Engineer: A methionine lies on a strand of the oxalurate catabolism protein HpxZ, and a nanobody is modelled against the site around it.

The target is: MQINDAEIVAEVRAAFDGYEIALCANDLAMLRELFWASPLTLRYGPRENLYGADAIHAFRAGRPAIQRPRDLLRVIISTFGRDAATANAEFMMPGDARLGRQSQTWIRTPNGWRIVAAHVSYEEP

The starting nanobody is: EVQLVESGGGLVQAGESLRLSCAASGSLSRFPLMGWYRQPPGKQREGVAAIIRSNKTYYAESVKGRFAISKANAKNTVYLQMNSLRPEDTAVYYCKVYTDYGSYWGQGTQVTVSS

This is the structural model for those sequences.
Amino acid sequence: MQINDAEIVAEVRAAFDGYEIALCANDLAMLRELFWASPLTLRYGPRENLYGADAIHAFRAGRPAIQRPRDLLRVIISTFGRDAATANAEFMMPGDARLGRQSQTWIRTPNGWRIVAAHVSYEEP
Amino acid sequence: EVQLVESGGGLVQAGESLRLSCAASGSLSRFPLMGWYRQPPGKQREGVAAIIRSNKTYYAESVKGRFAISKANAKNTVYLQMNSLRPEDTAVYYCKVYTDYGSYWGQGTQVTVSS
Repeated sequence: MQINDAEIVAEVRAAFDGYEIALCANDLAMLRELFWASPLTLRYGPRENLYGADAIHAFRAGRPAIQRPRDLLRVIISTFGRDAATANAEFMMPGDARLGRQSQTWIRTPNGWRIVAAHVSYEEP
Repeated sequence: EVQLVESGGGLVQAGESLRLSCAASGSLSRFPLMGWYRQPPGKQREGVAAIIRSNKTYYAESVKGRFAISKANAKNTVYLQMNSLRPEDTAVYYCKVYTDYGSYWGQGTQVTVSS
């Protein structure tokens, strides 16, 4: 198993960048596309646990339909073979002085790279 | 290793200003993120202000418009200008810096705002 093959890292980084654009724009259709369509997909948010792709979509659809820009300070992509990866980001939100952190597990499916697990937290002071 | 020394705390009356300083060992260019936190009496520590390498700044809503974070790279120092101080700003104020491999806290400096 090759770790951090440059071509695969670049593929996952492109997928992550597509996620970031969709997230900041609140593009719900693209966000739904980027998450694995499975009851096994999960997202742990700062105040909620979301089990299944449908729950993740419903949560985002139930929020105000506004753009949520953020500043990425660091993005670390690690790939394990050609079909599995993690993406880890550190970020700042407007109006918040805390460091935000996001971890994602990406899997290559026949339809492209998909997020199968995600965790977002803020560093406790 | 990173050493941080805060200074500039003290006792002031409501409406007055204070400037806190945080002197870092070595270059501030090592830190993608630097910030100020505070711990009010009997409460959990909370974020106050942050500055990133590009000089973009972030503030808690309770201090926005009254506090200003800045840095002087030549002096390896991060500042917190605190204006229009209120009794609820009374806290121990801590400087924190982040590196690519961890984060470091200062020892804290007491700010007391009397009515």

Where do they meet?

Analyst: Everything here, structures and outcomes alike, is computed rather than measured. With each chain numbered sequentially, that methionine is Met92. The binder's Leu33 rests against it and the target's Leu73 and Leu99. The binder's Lys56 and Lys96 form salt bridges with the target's Asp71 and Glu123, respectively. Each variant edits the incumbent, the best design so far, and is compared with it.

Engineer: Does L33V with A50G enhance binding?

Analyst: No, predicted binding falls sharply. Valine shortens the side chain at binder position 33 in CDR1, and glycine removes the CDR2 methyl that grazes the target's Met92 and Ala97. No reliable pose emerges, so lost packing is only a guess.

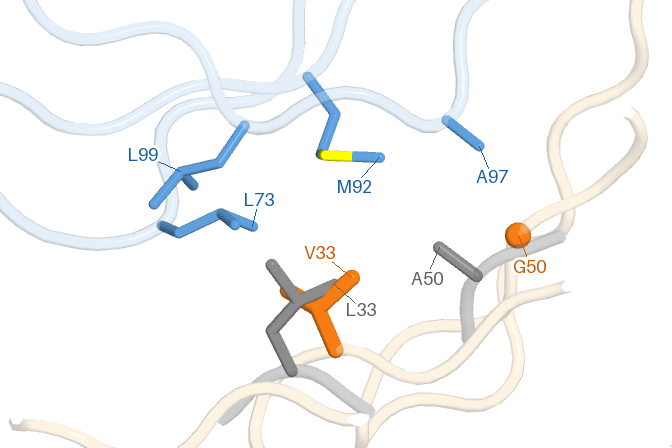
L33V and A50G, with old side chains gray, new ones orange, and the target's Leu73, Met92, Ala97 and Leu99 blue. Dashes in these pictures mark polar contacts in a single prediction; some don't hold up in repeat predictions, and the text doesn't count them.

Engineer: Where does L33Q with K56G stand?

Analyst: Behind the incumbent, as modelled. Gln33 keeps the target's Leu73 and Met92 but loses Leu99, while Gly56 in CDR2 gives up the Asp71 salt bridge. Either loss could matter.

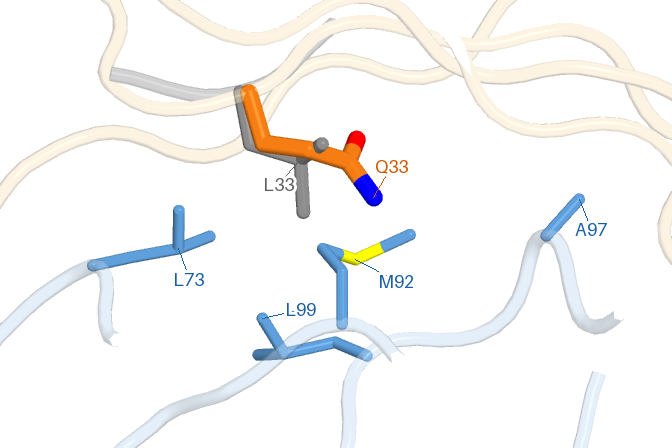
L33Q beside the target's Leu73, Met92, Ala97 and Leu99.

Engineer: What is expected of K56Y?

Analyst: Likely weaker binding. The tyrosine leans on the target's Arg68 instead of pairing with Asp71. The binder's Ile52 and Tyr58 gain contacts with Asp71 and Pro94, respectively, but these apparently cannot replace the charge pair.

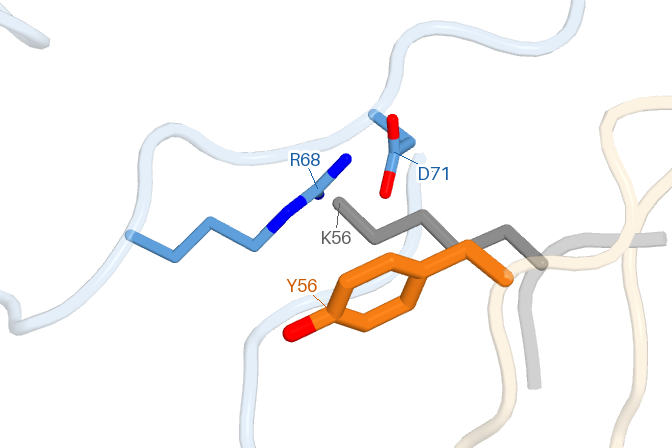
K56Y with the target's Arg68 and Asp71.

Engineer: Is binding preserved with Y98Q?

Analyst: No, it is predicted to drop steeply. The binder's Tyr98 in CDR3 lies against the target's Leu99 and Glu123 and hydrogen-bonds to the latter. Glutamine yields no dependable pose, suggesting that a polar group without the ring is insufficient.

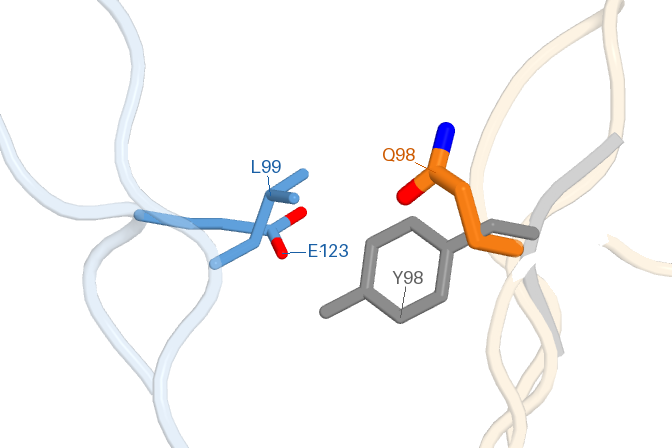
Y98Q with the target's Leu99 and Glu123.

Engineer: Does Y58F strengthen binding?

Analyst: Yes, in the prediction, and it becomes the incumbent. This CDR2 ring loses its hydrogen bond to the target's Asp71 but now nestles against Asp71 and Met93 as well as Met92. Nonpolar packing seems worth more here than the hydroxyl.

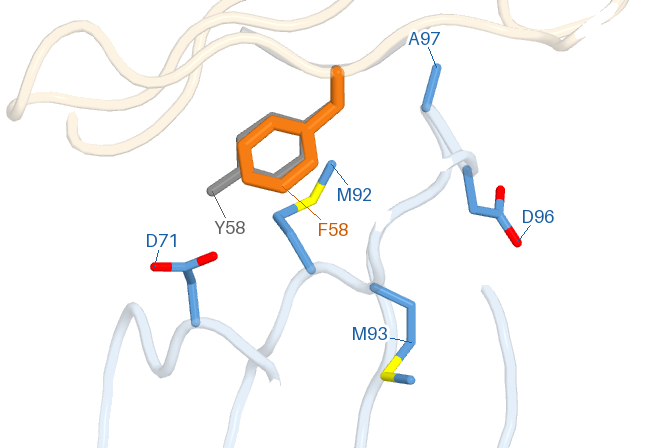
Y58F among the target's Asp71, Met92, Met93, Asp96 and Ala97.

Engineer: How does N55G with Y59Q compare?

Analyst: It is predicted to be ahead, so both CDR2 edits carry forward. The contacts don't explain why. Binder position 55 has no lasting target contact either way, position 59 still only brushes Gly95 and Asp96, and the framework's Trp105 loses touch with the target's Pro125.

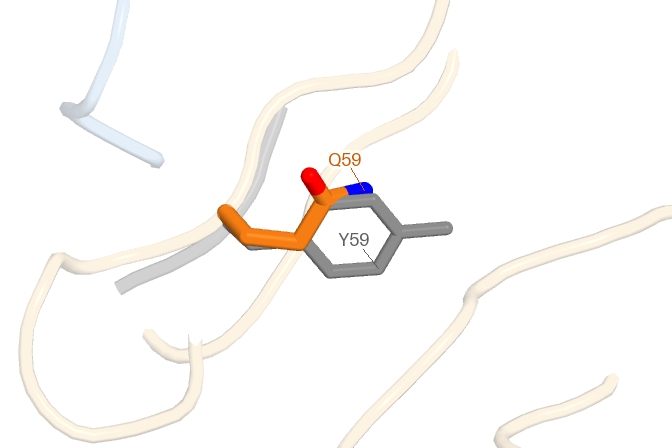
Y59Q, with no target residue close enough to draw.

Engineer: What is the outlook for L28I?

Analyst: Likely comparable binding, so the incumbent stays. Neither side chain at this CDR1 position engages the target consistently.

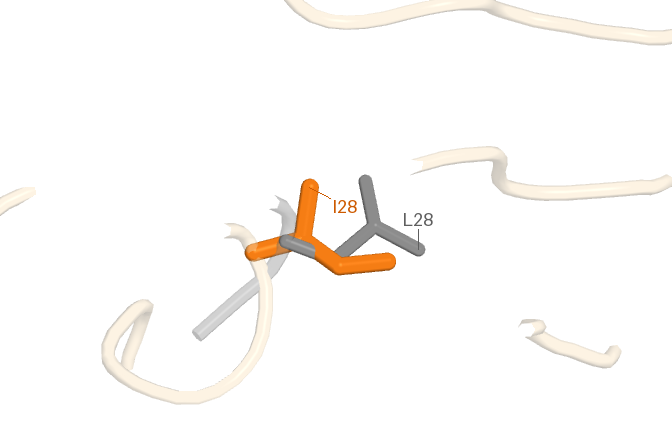
L28I, with no target residue near enough to show.

Engineer: Does binding survive L33I with I52L?

Analyst: It is predicted to be greatly reduced. In CDR2, Leu52 meets the target's Leu73 just as isoleucine does, but Ile33 keeps only Leu73, losing Met92 and Leu99. Branching near the backbone may fit this patch poorly, though the edits aren't separated.

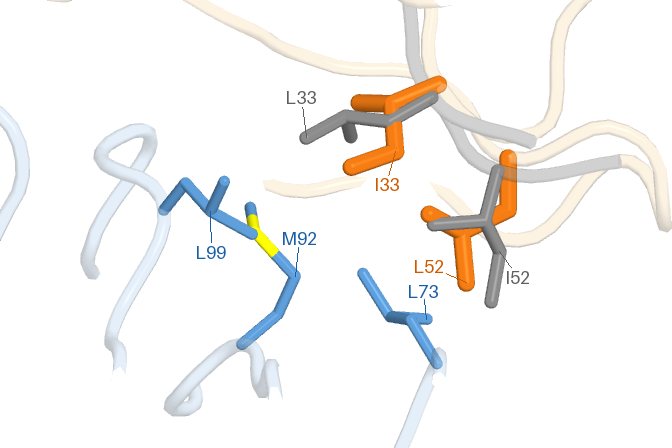
L33I and I52L with the target's Leu73, Met92 and Leu99.

Engineer: Does L28I with P32Y enhance binding?

Analyst: Yes, predicted binding improves, and both edits join the incumbent. The binder's Pro32 in CDR1 has no sustained contact, whereas tyrosine lies against the target's Leu73 and Arg74 and hydrogen-bonds to Arg74 and Glu90. The binder's Trp105 also regains Pro125. Ile28 remains disengaged and makes little difference alone, so Tyr32 probably earns the credit.

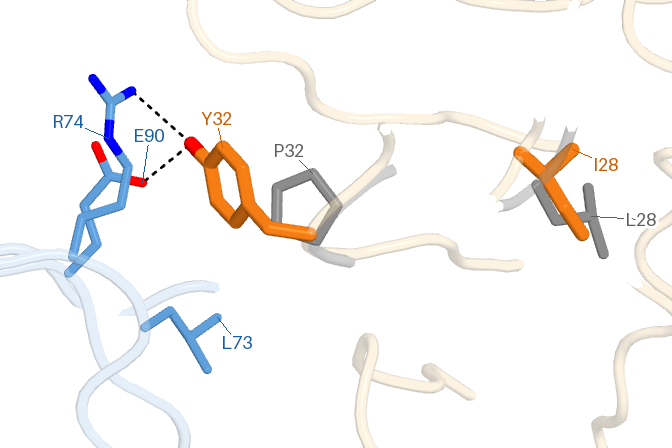
P32Y and L28I with the target's Leu73, Arg74 and Glu90.

Engineer: Where does Y32K with K96S land?

Analyst: Far behind in the prediction. The edits remove the CDR1 ring and the CDR3 charge that pairs with the target's Glu123. The pose is too uncertain to apportion blame.

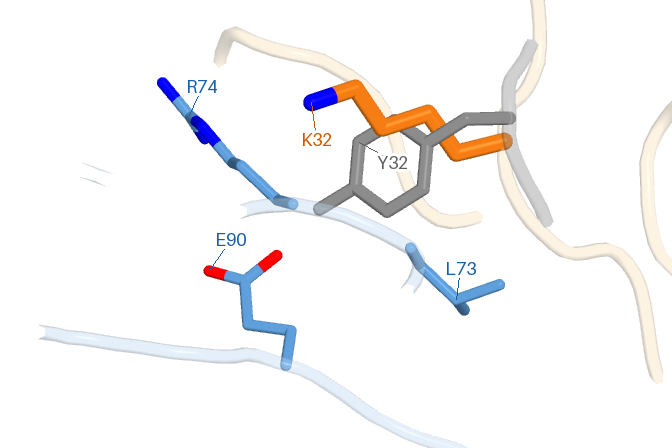
Y32K with the target's Leu73, Arg74 and Glu90.

Engineer: What is expected of Y32A?

Analyst: Likely much weaker binding. Alanine keeps none of tyrosine's packing or hydrogen bonds to the target, which supports the importance of the binder's Tyr32.

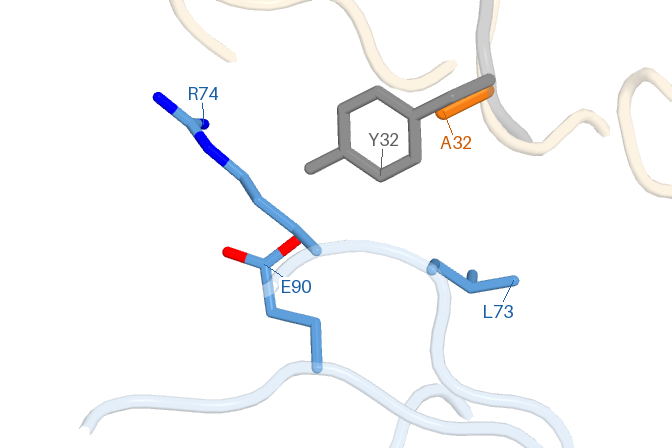
Y32A beside the target's Leu73, Arg74 and Glu90.

Engineer: Is binding preserved with K56N and K96Q?

Analyst: No, the modelled loss is large. Asn56 still hydrogen-bonds to the target's Asp71, which the binder's Ile52 now also touches, but Gln96 hardly reaches Glu123. Both salt bridges are gone, and neutral amides seem poor substitutes.

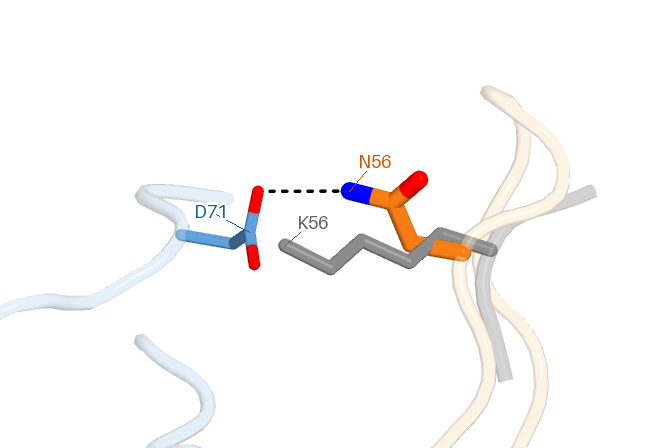
K56N with the target's Asp71.

Engineer: Does L33F with Q59N improve binding?

Analyst: No, it is predicted to be much worse. Phe33 touches the same target residues as leucine, and Asn59 merely adds Ala97 to its glancing contacts. The binder's Tyr98 loses its packing against Glu123, so the larger ring may disturb the fit.

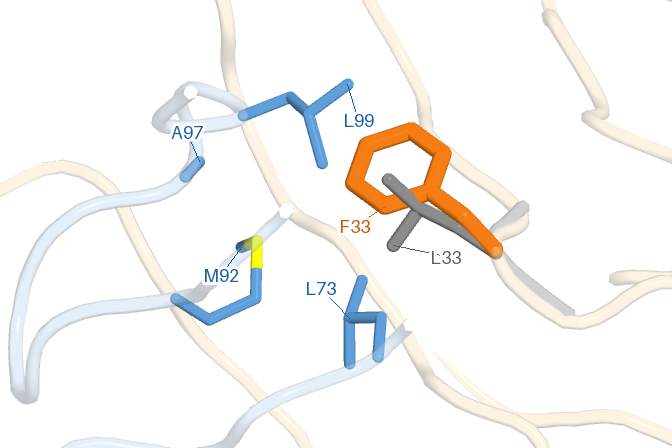
L33F among the target's Leu73, Met92, Ala97 and Leu99.

Engineer: Where does L33V with A50S stand?

Analyst: Behind, by the prediction. Ser50 settles against the target's Ala97 and hydrogen-bonds to its backbone, but Val33 loses Met92 and only skims Leu73 and Leu99. Valine looks too short for the patch.

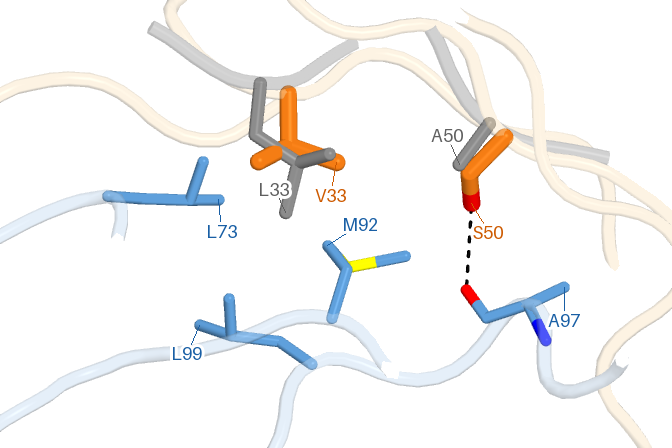
L33V and A50S with the target's Leu73, Met92, Ala97 and Leu99.

Engineer: What is the outlook for F58M with Y98R?

Analyst: Binding is likely much impaired. Met58 keeps the target's Met92 but loses Asp71 and Met93. Arg98 retains Leu99 and trades tyrosine's packing and hydrogen bond at Glu123 for a salt bridge. That charge pair apparently cannot offset losing both rings.

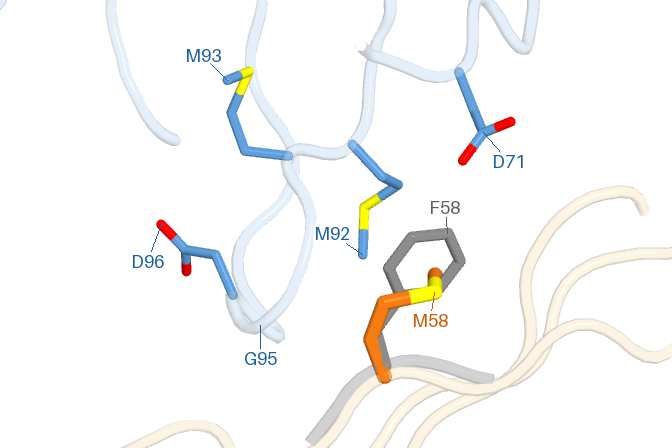
F58M with the target's Asp71, Met92, Met93, Gly95 and Asp96.

Engineer: Does binding hold with Y32P and Q59Y?

Analyst: No, it is predicted to weaken. Both edits restore starting residues. Pro32 just grazes the target's Leu73, with no hydrogen bonds to Arg74 or Glu90, which is the likelier cause. Tyr59 stays peripheral, and the binder's Ile52 picks up Asp71.

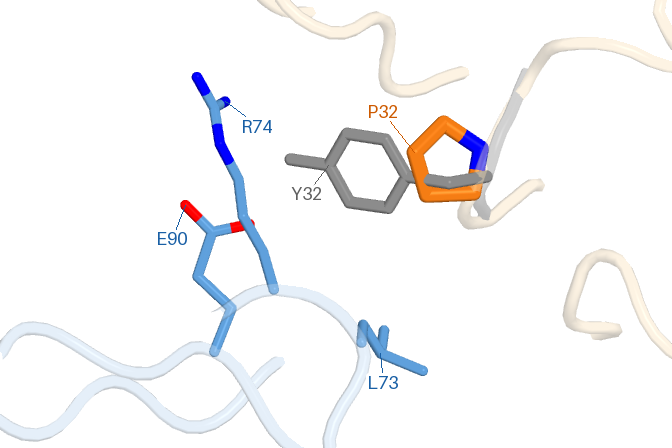
Y32P with the target's Leu73, Arg74 and Glu90.

Engineer: Does A50F with Y98W enhance binding?

Analyst: No, predicted binding falls a long way. Phe50 presses more closely on the target's Met92 and Ala97, and Trp98 keeps tyrosine's contacts. The binder's Tyr32 even adds packing with Glu90, and its Asp100 forms a salt bridge with Arg74. The contacts don't explain the loss, though crowding is possible.

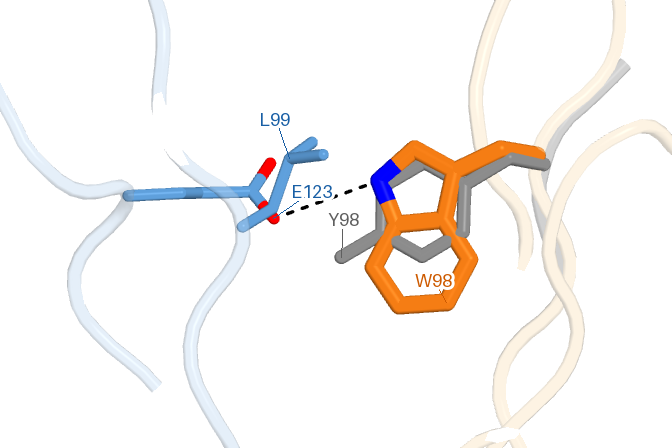
Y98W with the target's Leu99 and Glu123.

Engineer: How does K56R with F58W compare?

Analyst: Far behind, as computed. Arg56 keeps the salt bridge to the target's Asp71 without lysine's packing. Trp58 loses Met93, and the binder's Leu33 loses Met92. The bulkier pair may displace its neighbours.

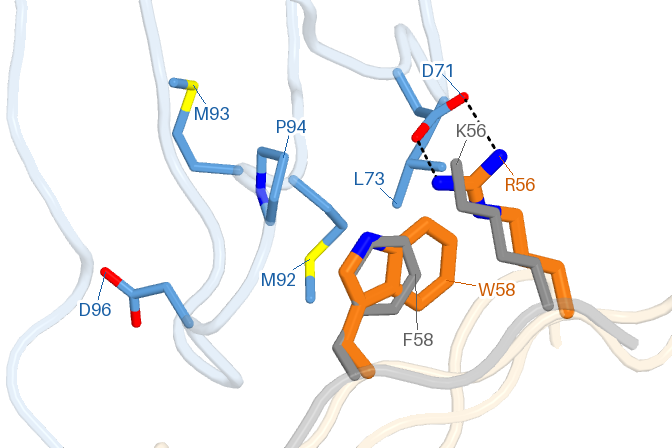
F58W and K56R with the target's Asp71, Leu73, Met92, Met93, Pro94 and Asp96.

Engineer: Which design is best overall?

Analyst: The one carrying L28I, P32Y, N55G, Y58F and Y59Q. It is predicted to bind far better than the start, with a confidently modelled interface.

Its sequence is: EVQLVESGGGLVQAGESLRLSCAASGSISRFYLMGWYRQPPGKQREGVAAIIRSGKTFQAESVKGRFAISKANAKNTVYLQMNSLRPEDTAVYYCKVYTDYGSYWGQGTQVTVSS

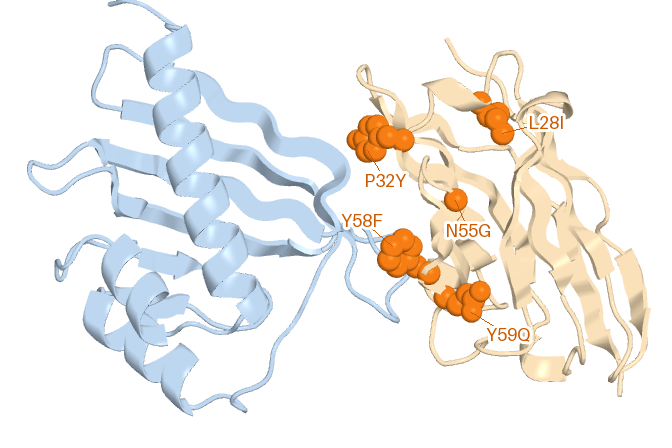
The final complex, with the target pale blue, the binder pale orange, and side chains that differ from the start as orange spheres.

Engineer: What does this target want from a binder?

Analyst: The predictions favor a close-fitting nonpolar centre, with leucine at binder position 33 against the target's Leu73, Met92 and Leu99, and phenylalanine at 58 against Met92 and Met93. They favor tyrosines at 32 and 98, combining ring packing with hydrogen bonds, the first to Arg74 and Glu90 and the second to Glu123. Lysines at 56 and 96 answer the target's Asp71 and Glu123. The binder's Ile52 adds contact with Leu73, and its framework Tyr37, Arg45 and Trp105 meet Pro125.

They disfavor removing those charges or tyrosines, reshaping Leu33, or adding bulk at 50, 58 or 98, although much of that evidence comes from paired edits. Extra contacts alone do not ensure better predicted binding.